The target was the NfeD-like C-terminal domain-containing protein.

Target sequence: MVDLESSVKQKGKYVTQIIHFVGGEKRTFNGVLTESIKQGQFTKFECKNGAMIMINDKNVLCIEIFKENK

Starting antibody Fv, numbered sequentially along each chain: VH: EVQLVESGGGVVQPGGSLRLSCAASGFTVSDYNMHWVRQAPGKGLEWVSVIRWSGGSTYYADSVKGRFSISRDDSKNSLYLQMNSLRTEDTALYYCAKQMWPIFNGPGEIETDMEVWGQGTTVTVSS VL: QSVLTQPPSASGTPGQRVTISCSGSSSNSGDSLINWYQQLPGTAPKLLIYSNSRRPSGVPDRFSGSKSGTSASLAISGLQSEDEADYYCAAYDSNGALVFGGGTKLTVL

Predicted starting complex, target first:
Amino acid sequence: MVDLESSVKQKGKYVTQIIHFVGGEKRTFNGVLTESIKQGQFTKFECKNGAMIMINDKNVLCIEIFKENK
Amino acid sequence: EVQLVESGGGVVQPGGSLRLSCAASGFTVSDYNMHWVRQAPGKGLEWVSVIRWSGGSTYYADSVKGRFSISRDDSKNSLYLQMNSLRTEDTALYYCAKQMWPIFNGPGEIETDMEVWGQGTTVTVSS
Amino acid sequence: QSVLTQPPSASGTPGQRVTISCSGSSSNSGDSLINWYQQLPGTAPKLLIYSNSRRPSGVPDRFSGSKSGTSASLAISGLQSEDEADYYCAAYDSNGALVFGGGTKLTVL
């Protein structure tokens, strides 16, 4: 149970993702639809506000995932 | 280069059927939400349908539910719109469109993927 | 209910600033992100603004977008004759459906 896609399904329909980049900076994405998360050359996901997001995994150190109460 | 080319439009009587095609190049159709959007002569834009990249779920405008069916064929990298029980109000220029994905290369950078539309194919429903 | 309301027309003179409003009662999402499209006569729509205020590559910075609550605005500063077009606001819902406003015809006097 180590892949992102399986891990996030346990947390419900929506999660918050905090993406930590090489260099130490981070970005927070709220309302991430867990069923939309796919990993590959890019990490792809959709947010409940209609945003579609693609992250270039080459620059990602780690991703923190938090359950949302909504 | 990214391109979308629609085809299959034509003149048909009410109650008839047409199948529209959208050939994609420069990207993989199944990686994106793909849309049909139409524009009646002299009117505004009206969204018709989407097929979602993840899981292939389909959604339709109320005006076309039960009559239109969106699909894709990954082996041909193409999008389709099957239109049945056509009505005169379906007369329009039909576009296919690739929804963009903003690409984040780092925390302070956003690289924009391009939203791409085709040139459209004309459907005329008249007696 | 996903209705985006735009004025049917707007006008300005070259060099002026024009704003086009977009009022939404997007009951499916109170925080829907607004896109703006430009449609020049006889052409397909072109994405002008996404995510309320972001510009795609190649869009001049005299086009700007903003949103406050359910009200969004497209501003065009330094108005030019080639800006004469139809402008649509739009929003994606959580199913991926795209709702368009009725469109605003901009005339450059």

All structures and binding effects described here were predicted by computation, not measured.

## Candidate 1: heavy R52Q and light S32T

The first candidate combined heavy R52Q with light S32T. Heavy Arg52, in CDR-H2, had formed a salt bridge with target Glu46, while light Ser32, in CDR-L1, only grazed target Asn49. The pair scored level with the starting design, which remained the lead. Glutamine cannot form a salt bridge, but the complex could not be modelled with confidence, so the result was weak evidence that the charge was dispensable.

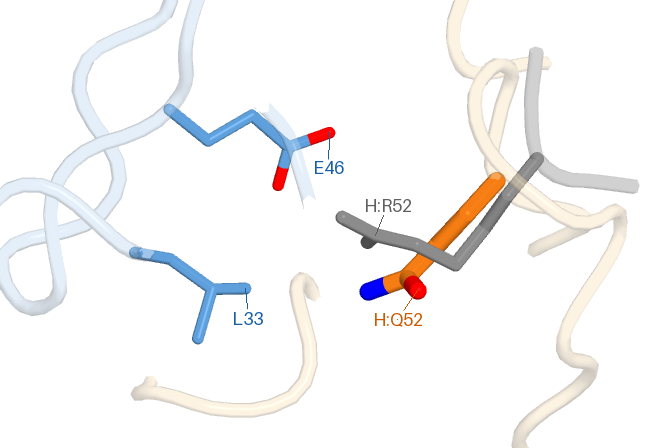
Heavy R52Q beside target Leu33 and Glu46, with the old side chain in gray, the new one in orange and target residues in blue. The close-ups each come from a single predicted structure, whose polar contacts are dashed; a bond that most other predictions lack is treated as absent in the text.

## Candidate 2: heavy Q99Y

Heavy Q99Y placed an aromatic ring in CDR-H3, where Gln99 had rested against target Met52. Computed binding was essentially unchanged, and the mutation was not kept. Tyr99 made only marginal contact with Met52, and heavy Asn33 lost its packing against the same residue, while heavy Asp31 gained a backbone hydrogen bond to target Lys44. These changes may have offset one another.

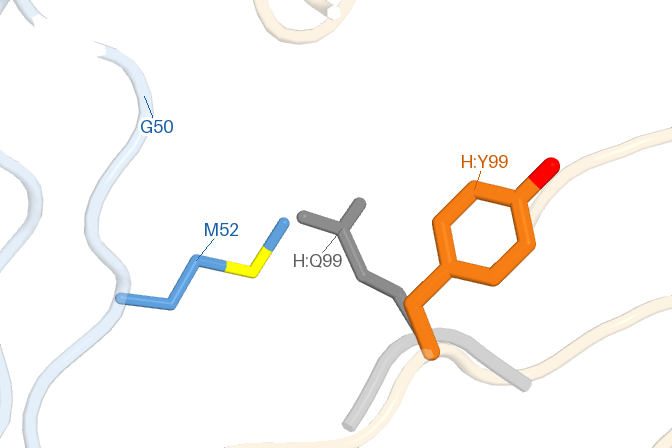
Heavy Q99Y near target Gly50 and Met52.

## Candidate 3: heavy W53Y and G108Y

Two tyrosines were introduced together by heavy W53Y and G108Y. Trp53, in CDR-H2, had lain against target Lys38 and Lys44 and hydrogen-bonded to Glu46, whereas Gly108, in CDR-H3, had no persistent contact with the target. The combination was predicted to strengthen binding and became the current lead.

Tyr53 retained contact with both lysines and Glu46, and also reached target Ser36, hydrogen-bonding to its backbone. Tyr108 lay against target Glu25 and formed a hydrogen bond with it. Heavy Asn33 gained a hydrogen bond to Glu46 and heavy Ser54 met Ser36, although heavy Phe104 lost contact with target Phe29 and heavy Asn105 lost its backbone hydrogen bond to target Asn59. Tyrosine offers both a flat surface and a hydroxyl group, which plausibly suited these polar sites, but neither mutation could be credited alone.

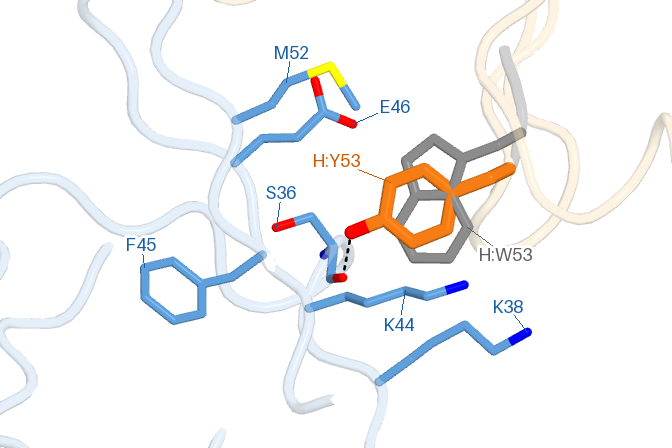
Heavy W53Y among target Ser36, Lys38, Lys44 and Glu46.

## Candidate 4: heavy G106I

Heavy G106I added a branched side chain to CDR-H3 at a glycine that had only brushed target Phe21 and Asn59. Computed binding went down, and the glycine was retained. Ile106 did settle against target Phe21 and Arg27, but the hydrogen bond from heavy Tyr108 to target Glu25 disappeared. Glycine permits backbone conformations that isoleucine does not, so the added contact may have come at the expense of the loop's shape.

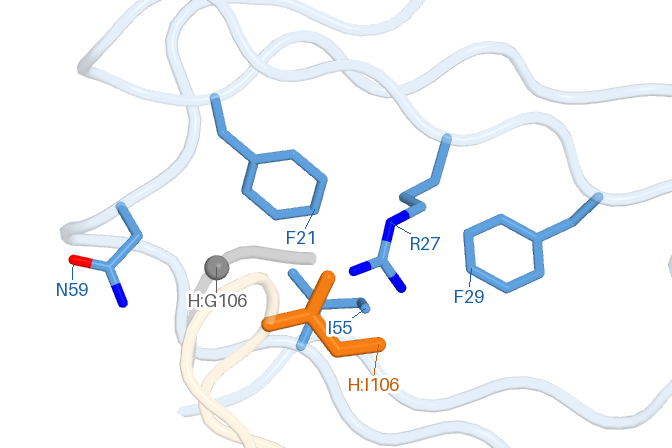
Heavy G106I near target Phe21, Arg27 and Asn59.

## Candidate 5: heavy P107R and light S32T

Here heavy P107R was paired with light S32T. Pro107, in CDR-H3, had contacted target Phe21, Glu25 and Arg27, with a backbone hydrogen bond to Arg27, and light Ser32 still lay at the fringe of target Asn49. This candidate scored below the current lead and was set aside.

Arg107 engaged Glu25 through packing, a salt bridge and a backbone hydrogen bond, but gave up Phe21 and Arg27. Light Thr32 remained as peripheral as the serine. An exposed salt bridge was perhaps a poor exchange for the fit and rigidity of proline, although a cost from the light-chain mutation could not be excluded.

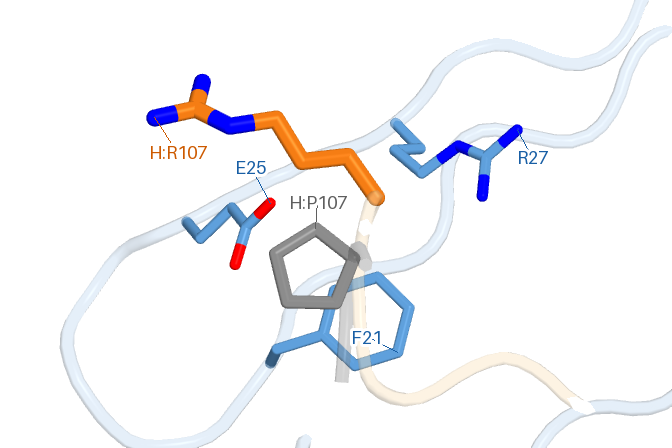
Heavy P107R beside target Phe21, Glu25 and Arg27.

## Candidate 6: heavy N105A and light Y92F

Heavy N105A and light Y92F each removed a polar group. Asn105, in CDR-H3, had hydrogen-bonded to target Asn59, and Tyr92, in CDR-L3, had made glancing contact with target Asn49 and Gly50. Together they were predicted to weaken binding, and neither was kept. No reliable binding geometry emerged. Loss of the asparagine's hydrogen bond was a possible cause, but it could not be separated from loss of the tyrosine hydroxyl.

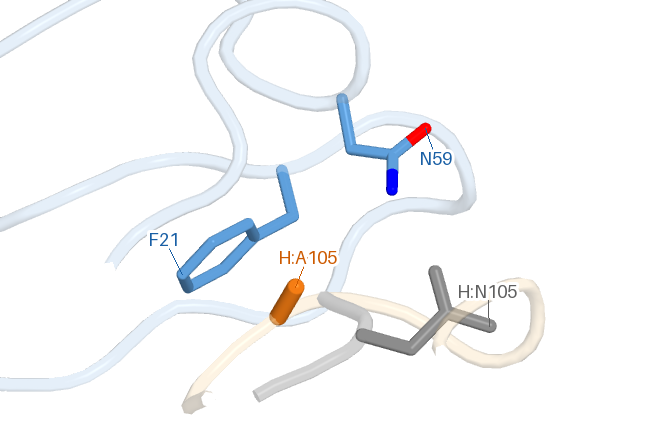
Heavy N105A near target Phe21 and Asn59.

## Candidate 7: heavy Y53W and W101L

Heavy Y53W restored the original tryptophan, while heavy W101L put an aliphatic side chain into CDR-H3. Tyr53 had spanned target Ser36, Lys38, Lys44 and Glu46, and Trp101 had covered target Lys44, Met52, Ile53 and Met54. Computed binding went down sharply, so the current lead stood.

The modelled complex was too uncertain for its contacts to be read. Leucine may have covered the largely nonpolar strand surface less well than a ring, and the reversion removed the hydroxyl at position 53. Either change, or both, could have been responsible.

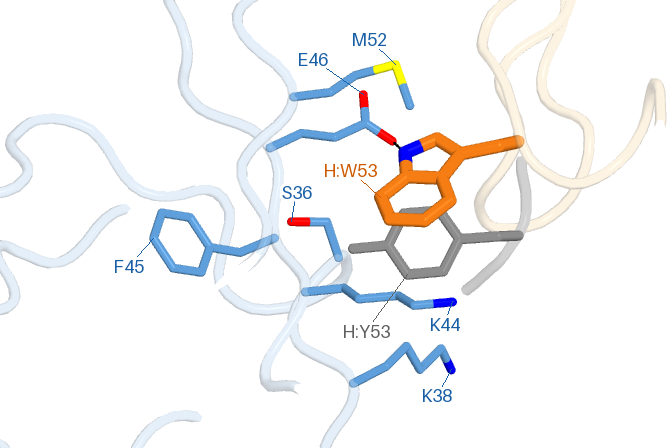
Heavy Y53W among target Ser36, Lys38, Lys44 and Glu46.

## Candidate 8: heavy W101F

Heavy W101F, made alone, substituted a smaller ring for the tryptophan lying across target Lys44, Met52, Ile53 and Met54. The candidate scored above the current lead and replaced it. Phe101 kept the same partners, and heavy Asp31 gained a backbone hydrogen bond to Lys44. A single ring thus appeared sufficient to cover the methionines and the hydrocarbon stem of the lysine, and its smaller size may have let the neighbouring CDR-H1 sit more comfortably.

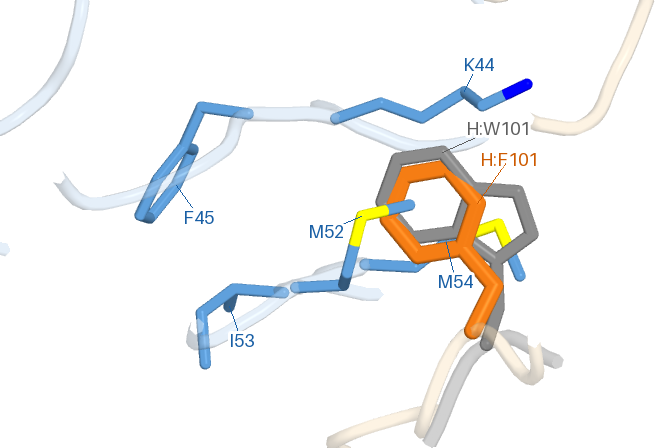
Heavy W101F against target Lys44, Met52, Ile53 and Met54.

## Candidate 9: heavy D31Q and F101N

Heavy D31Q and F101N installed amide side chains in CDR-H1 and CDR-H3. Asp31 had made a backbone hydrogen bond to target Lys44, and Phe101 had occupied the patch formed by Lys44, Met52, Ile53 and Met54. The mutations were predicted to weaken binding substantially and were discarded.

Gln31 preserved the backbone bond and added a further hydrogen bond to Lys44, but Asn101 reached only the methionines. Heavy Gln99 and Glu-free neighbour Pro102 lost contact with Met52, and heavy Tyr53 no longer packed against target Ser36. New contacts with target Phe42, Gly50 and Asn56 did not compensate. A small polar residue probably suited the nonpolar patch poorly, though removing the negative charge near Lys44 may also have contributed.

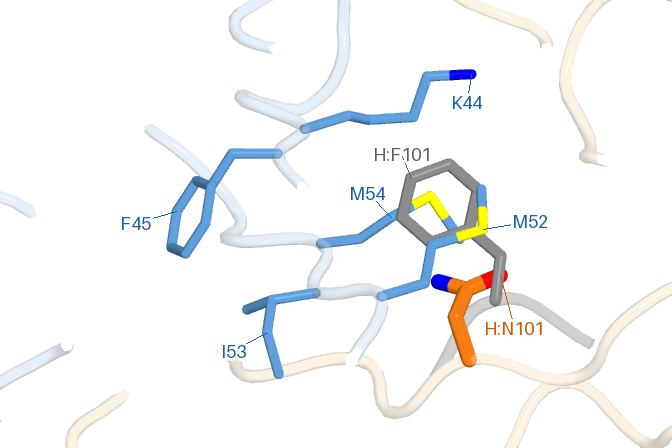
Heavy F101N facing target Lys44, Met52, Ile53 and Met54.

## Candidate 10: light D31T

Light D31T altered a CDR-L1 aspartate that had only skimmed target Asn49. Computed binding went down, and the aspartate stayed. Thr31 was equally marginal, and the losses appeared in the heavy chain: Pro107 lost its contact with target Phe21 and its backbone hydrogen bond to Arg27, and Tyr108 its hydrogen bond to Glu25. The local contacts did not explain this, although an indirect effect on CDR-H3 was possible.

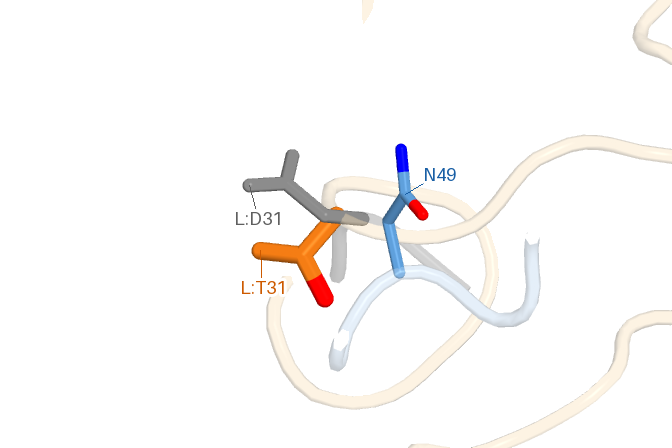
Light D31T beside target Asn49.

## Candidate 11: light S94G

Light S94G removed the side chain of a CDR-L3 serine that had leaned on target Lys48. The candidate scored on a par with the current lead and was not adopted. Gly94 made only faint contact with target Leu33 and Lys48, suggesting that the serine's packing against this loop lysine had contributed little.

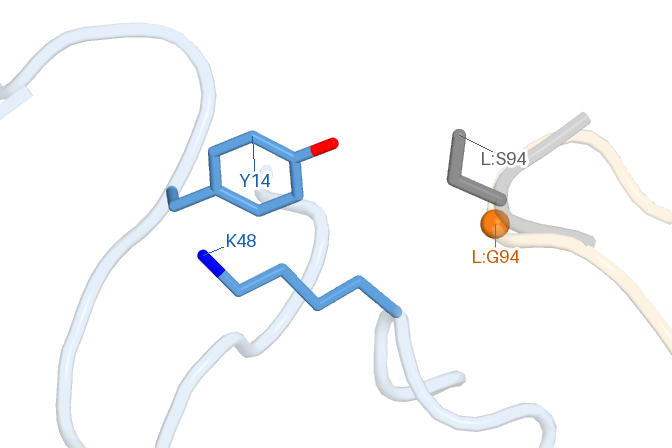
Light S94G near target Tyr14 and Lys48.

## Candidate 12: light L33S

Light L33S shortened a CDR-L1 residue that had engaged the target in two ways, with its side chain against Asn49 and Ala51 and its backbone hydrogen-bonded to that of Asn49. The mutation was predicted to weaken binding, and leucine was retained.

Ser33 kept the backbone bond but none of the packing. Heavy Pro102 also lost contact with target Met52, while heavy Asp31 gained a salt bridge to target Lys44. The leucine's nonpolar bulk therefore seemed to matter, perhaps partly by shielding the backbone bond from water.

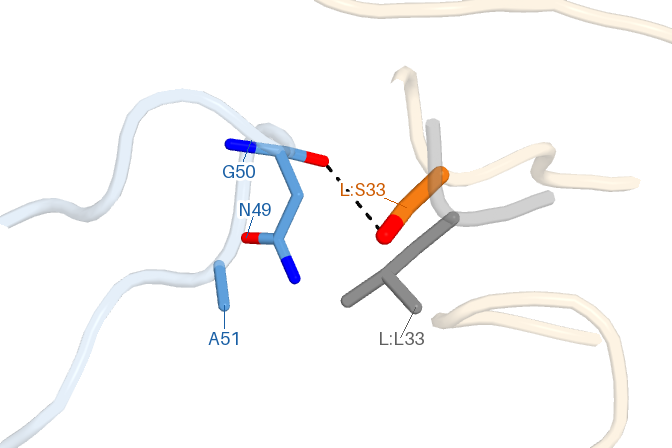
Light L33S beside target Asn49, Gly50 and Ala51.

## Candidate 13: heavy P102E

Heavy P102E replaced a CDR-H3 proline that had rested on target Met52 and shared a backbone hydrogen bond with Met54. Computed binding went up, making this candidate the current lead.

Glu102 formed backbone-to-backbone hydrogen bonds with both Met52 and Met54. Further along the loop, heavy Ile103 met target Phe42, heavy Phe104 regained target Phe29, and heavy Asn105 hydrogen-bonded to target Asn56, although heavy Ser54 lost a bond to the backbone of target Glu35. Proline has no backbone NH, so replacing it probably allowed fuller pairing with the target strand. The glutamate formed no salt bridge, which pointed to the backbone rather than the charge as the source of the gain.

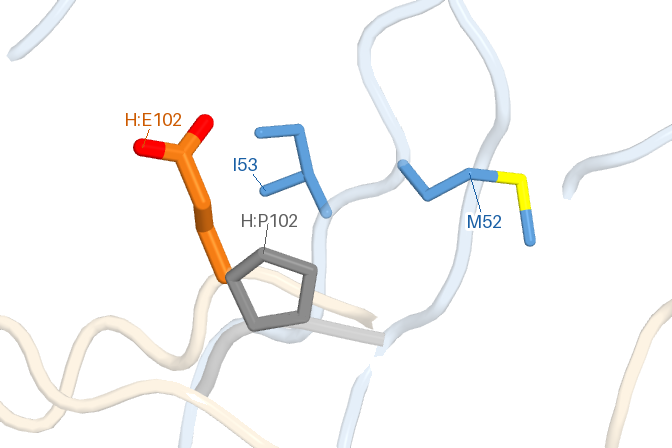
Heavy P102E alongside target Met52 and Ile53.

## Candidate 14: heavy F104Y

Heavy F104Y added a hydroxyl to a CDR-H3 ring that had sat among target Arg27, Phe29, Ile53 and Ile55, anchored by backbone hydrogen bonds to Met54 and Asn56. Computed binding held steady, and phenylalanine was kept. Tyr104 preserved these interactions, reached target Phe21 and hydrogen-bonded to Arg27, while heavy Ser54 recovered its bond to the backbone of target Glu35. The cost of taking the hydroxyl out of water may have cancelled these gains.

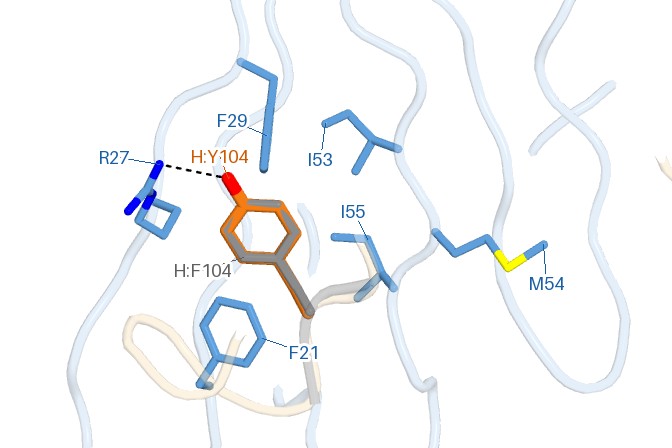
Heavy F104Y among target Phe21, Arg27, Phe29, Ile53 and Ile55.

## Candidate 15: heavy F101Y

Heavy F101Y made the same substitution at the ring covering target Lys44, Met52, Ile53 and Met54. It scored about even with the current lead, which was left in place. Tyr101 contacted the same residues without forming a hydrogen bond of its own. Heavy Asp31 lost its backbone bond to Lys44, while heavy Ser54 gained one to the backbone of target Glu35. The six-membered ring seemed to be the useful feature, with the hydroxyl merely tolerated.

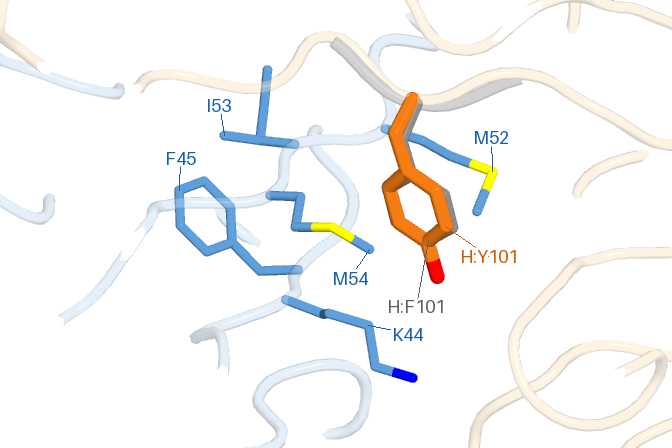
Heavy F101Y against target Lys44, Met52, Ile53 and Met54.

## The resulting design

The best design was candidate 13, which carried heavy W53Y, W101F, P102E and G108Y with an unchanged light chain. It scored far above the starting design, and its interface was predicted with confidence.

Final sequence: VH: EVQLVESGGGVVQPGGSLRLSCAASGFTVSDYNMHWVRQAPGKGLEWVSVIRYSGGSTYYADSVKGRFSISRDDSKNSLYLQMNSLRTEDTALYYCAKQMFEIFNGPYEIETDMEVWGQGTTVTVSS VL: QSVLTQPPSASGTPGQRVTISCSGSSSNSGDSLINWYQQLPGTAPKLLIYSNSRRPSGVPDRFSGSKSGTSASLAISGLQSEDEADYYCAAYDSNGALVFGGGTKLTVL

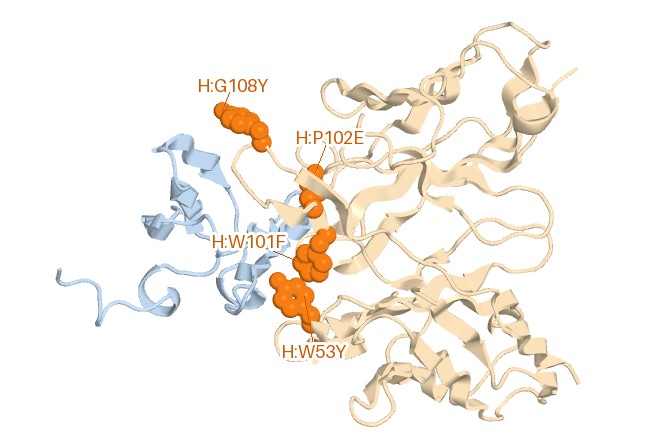
The final complex, with the target in pale blue, the binder in pale orange and side chains differing from the start as orange spheres.

The predictions favored a binder whose CDR-H3 paired with the target strand from Met52 to Asn56, through the backbone of heavy positions 102 and 104, with glutamate preferred to proline at 102. Around this pairing, they favored phenylalanine or tyrosine at heavy 101, over target Lys44, Met52 and Met54, and at heavy 104, against target Arg27, Phe29 and Ile55. Heavy Ile103 added nonpolar contact with target Phe42, and light Leu33 supplied useful bulk at target Asn49 and Ala51.

At the polar margins, the favored design had tyrosines at heavy 53 and 108, supported only as a pair, reaching target Ser36 and Glu25. It also set heavy Asp31 against target Lys44, and heavy Arg52 against target Glu35 and Glu46, although the value of these charges was not established.

The predictions argued against isoleucine at heavy 106, serine at light 33 and threonine at light 31. Less directly, because each came with a second mutation, they disfavored nonaromatic residues at heavy 101 and the replacement of heavy Asn105 or Pro107. Added contacts did not in themselves raise computed binding, particularly when existing packing or hydrogen bonds were lost in exchange.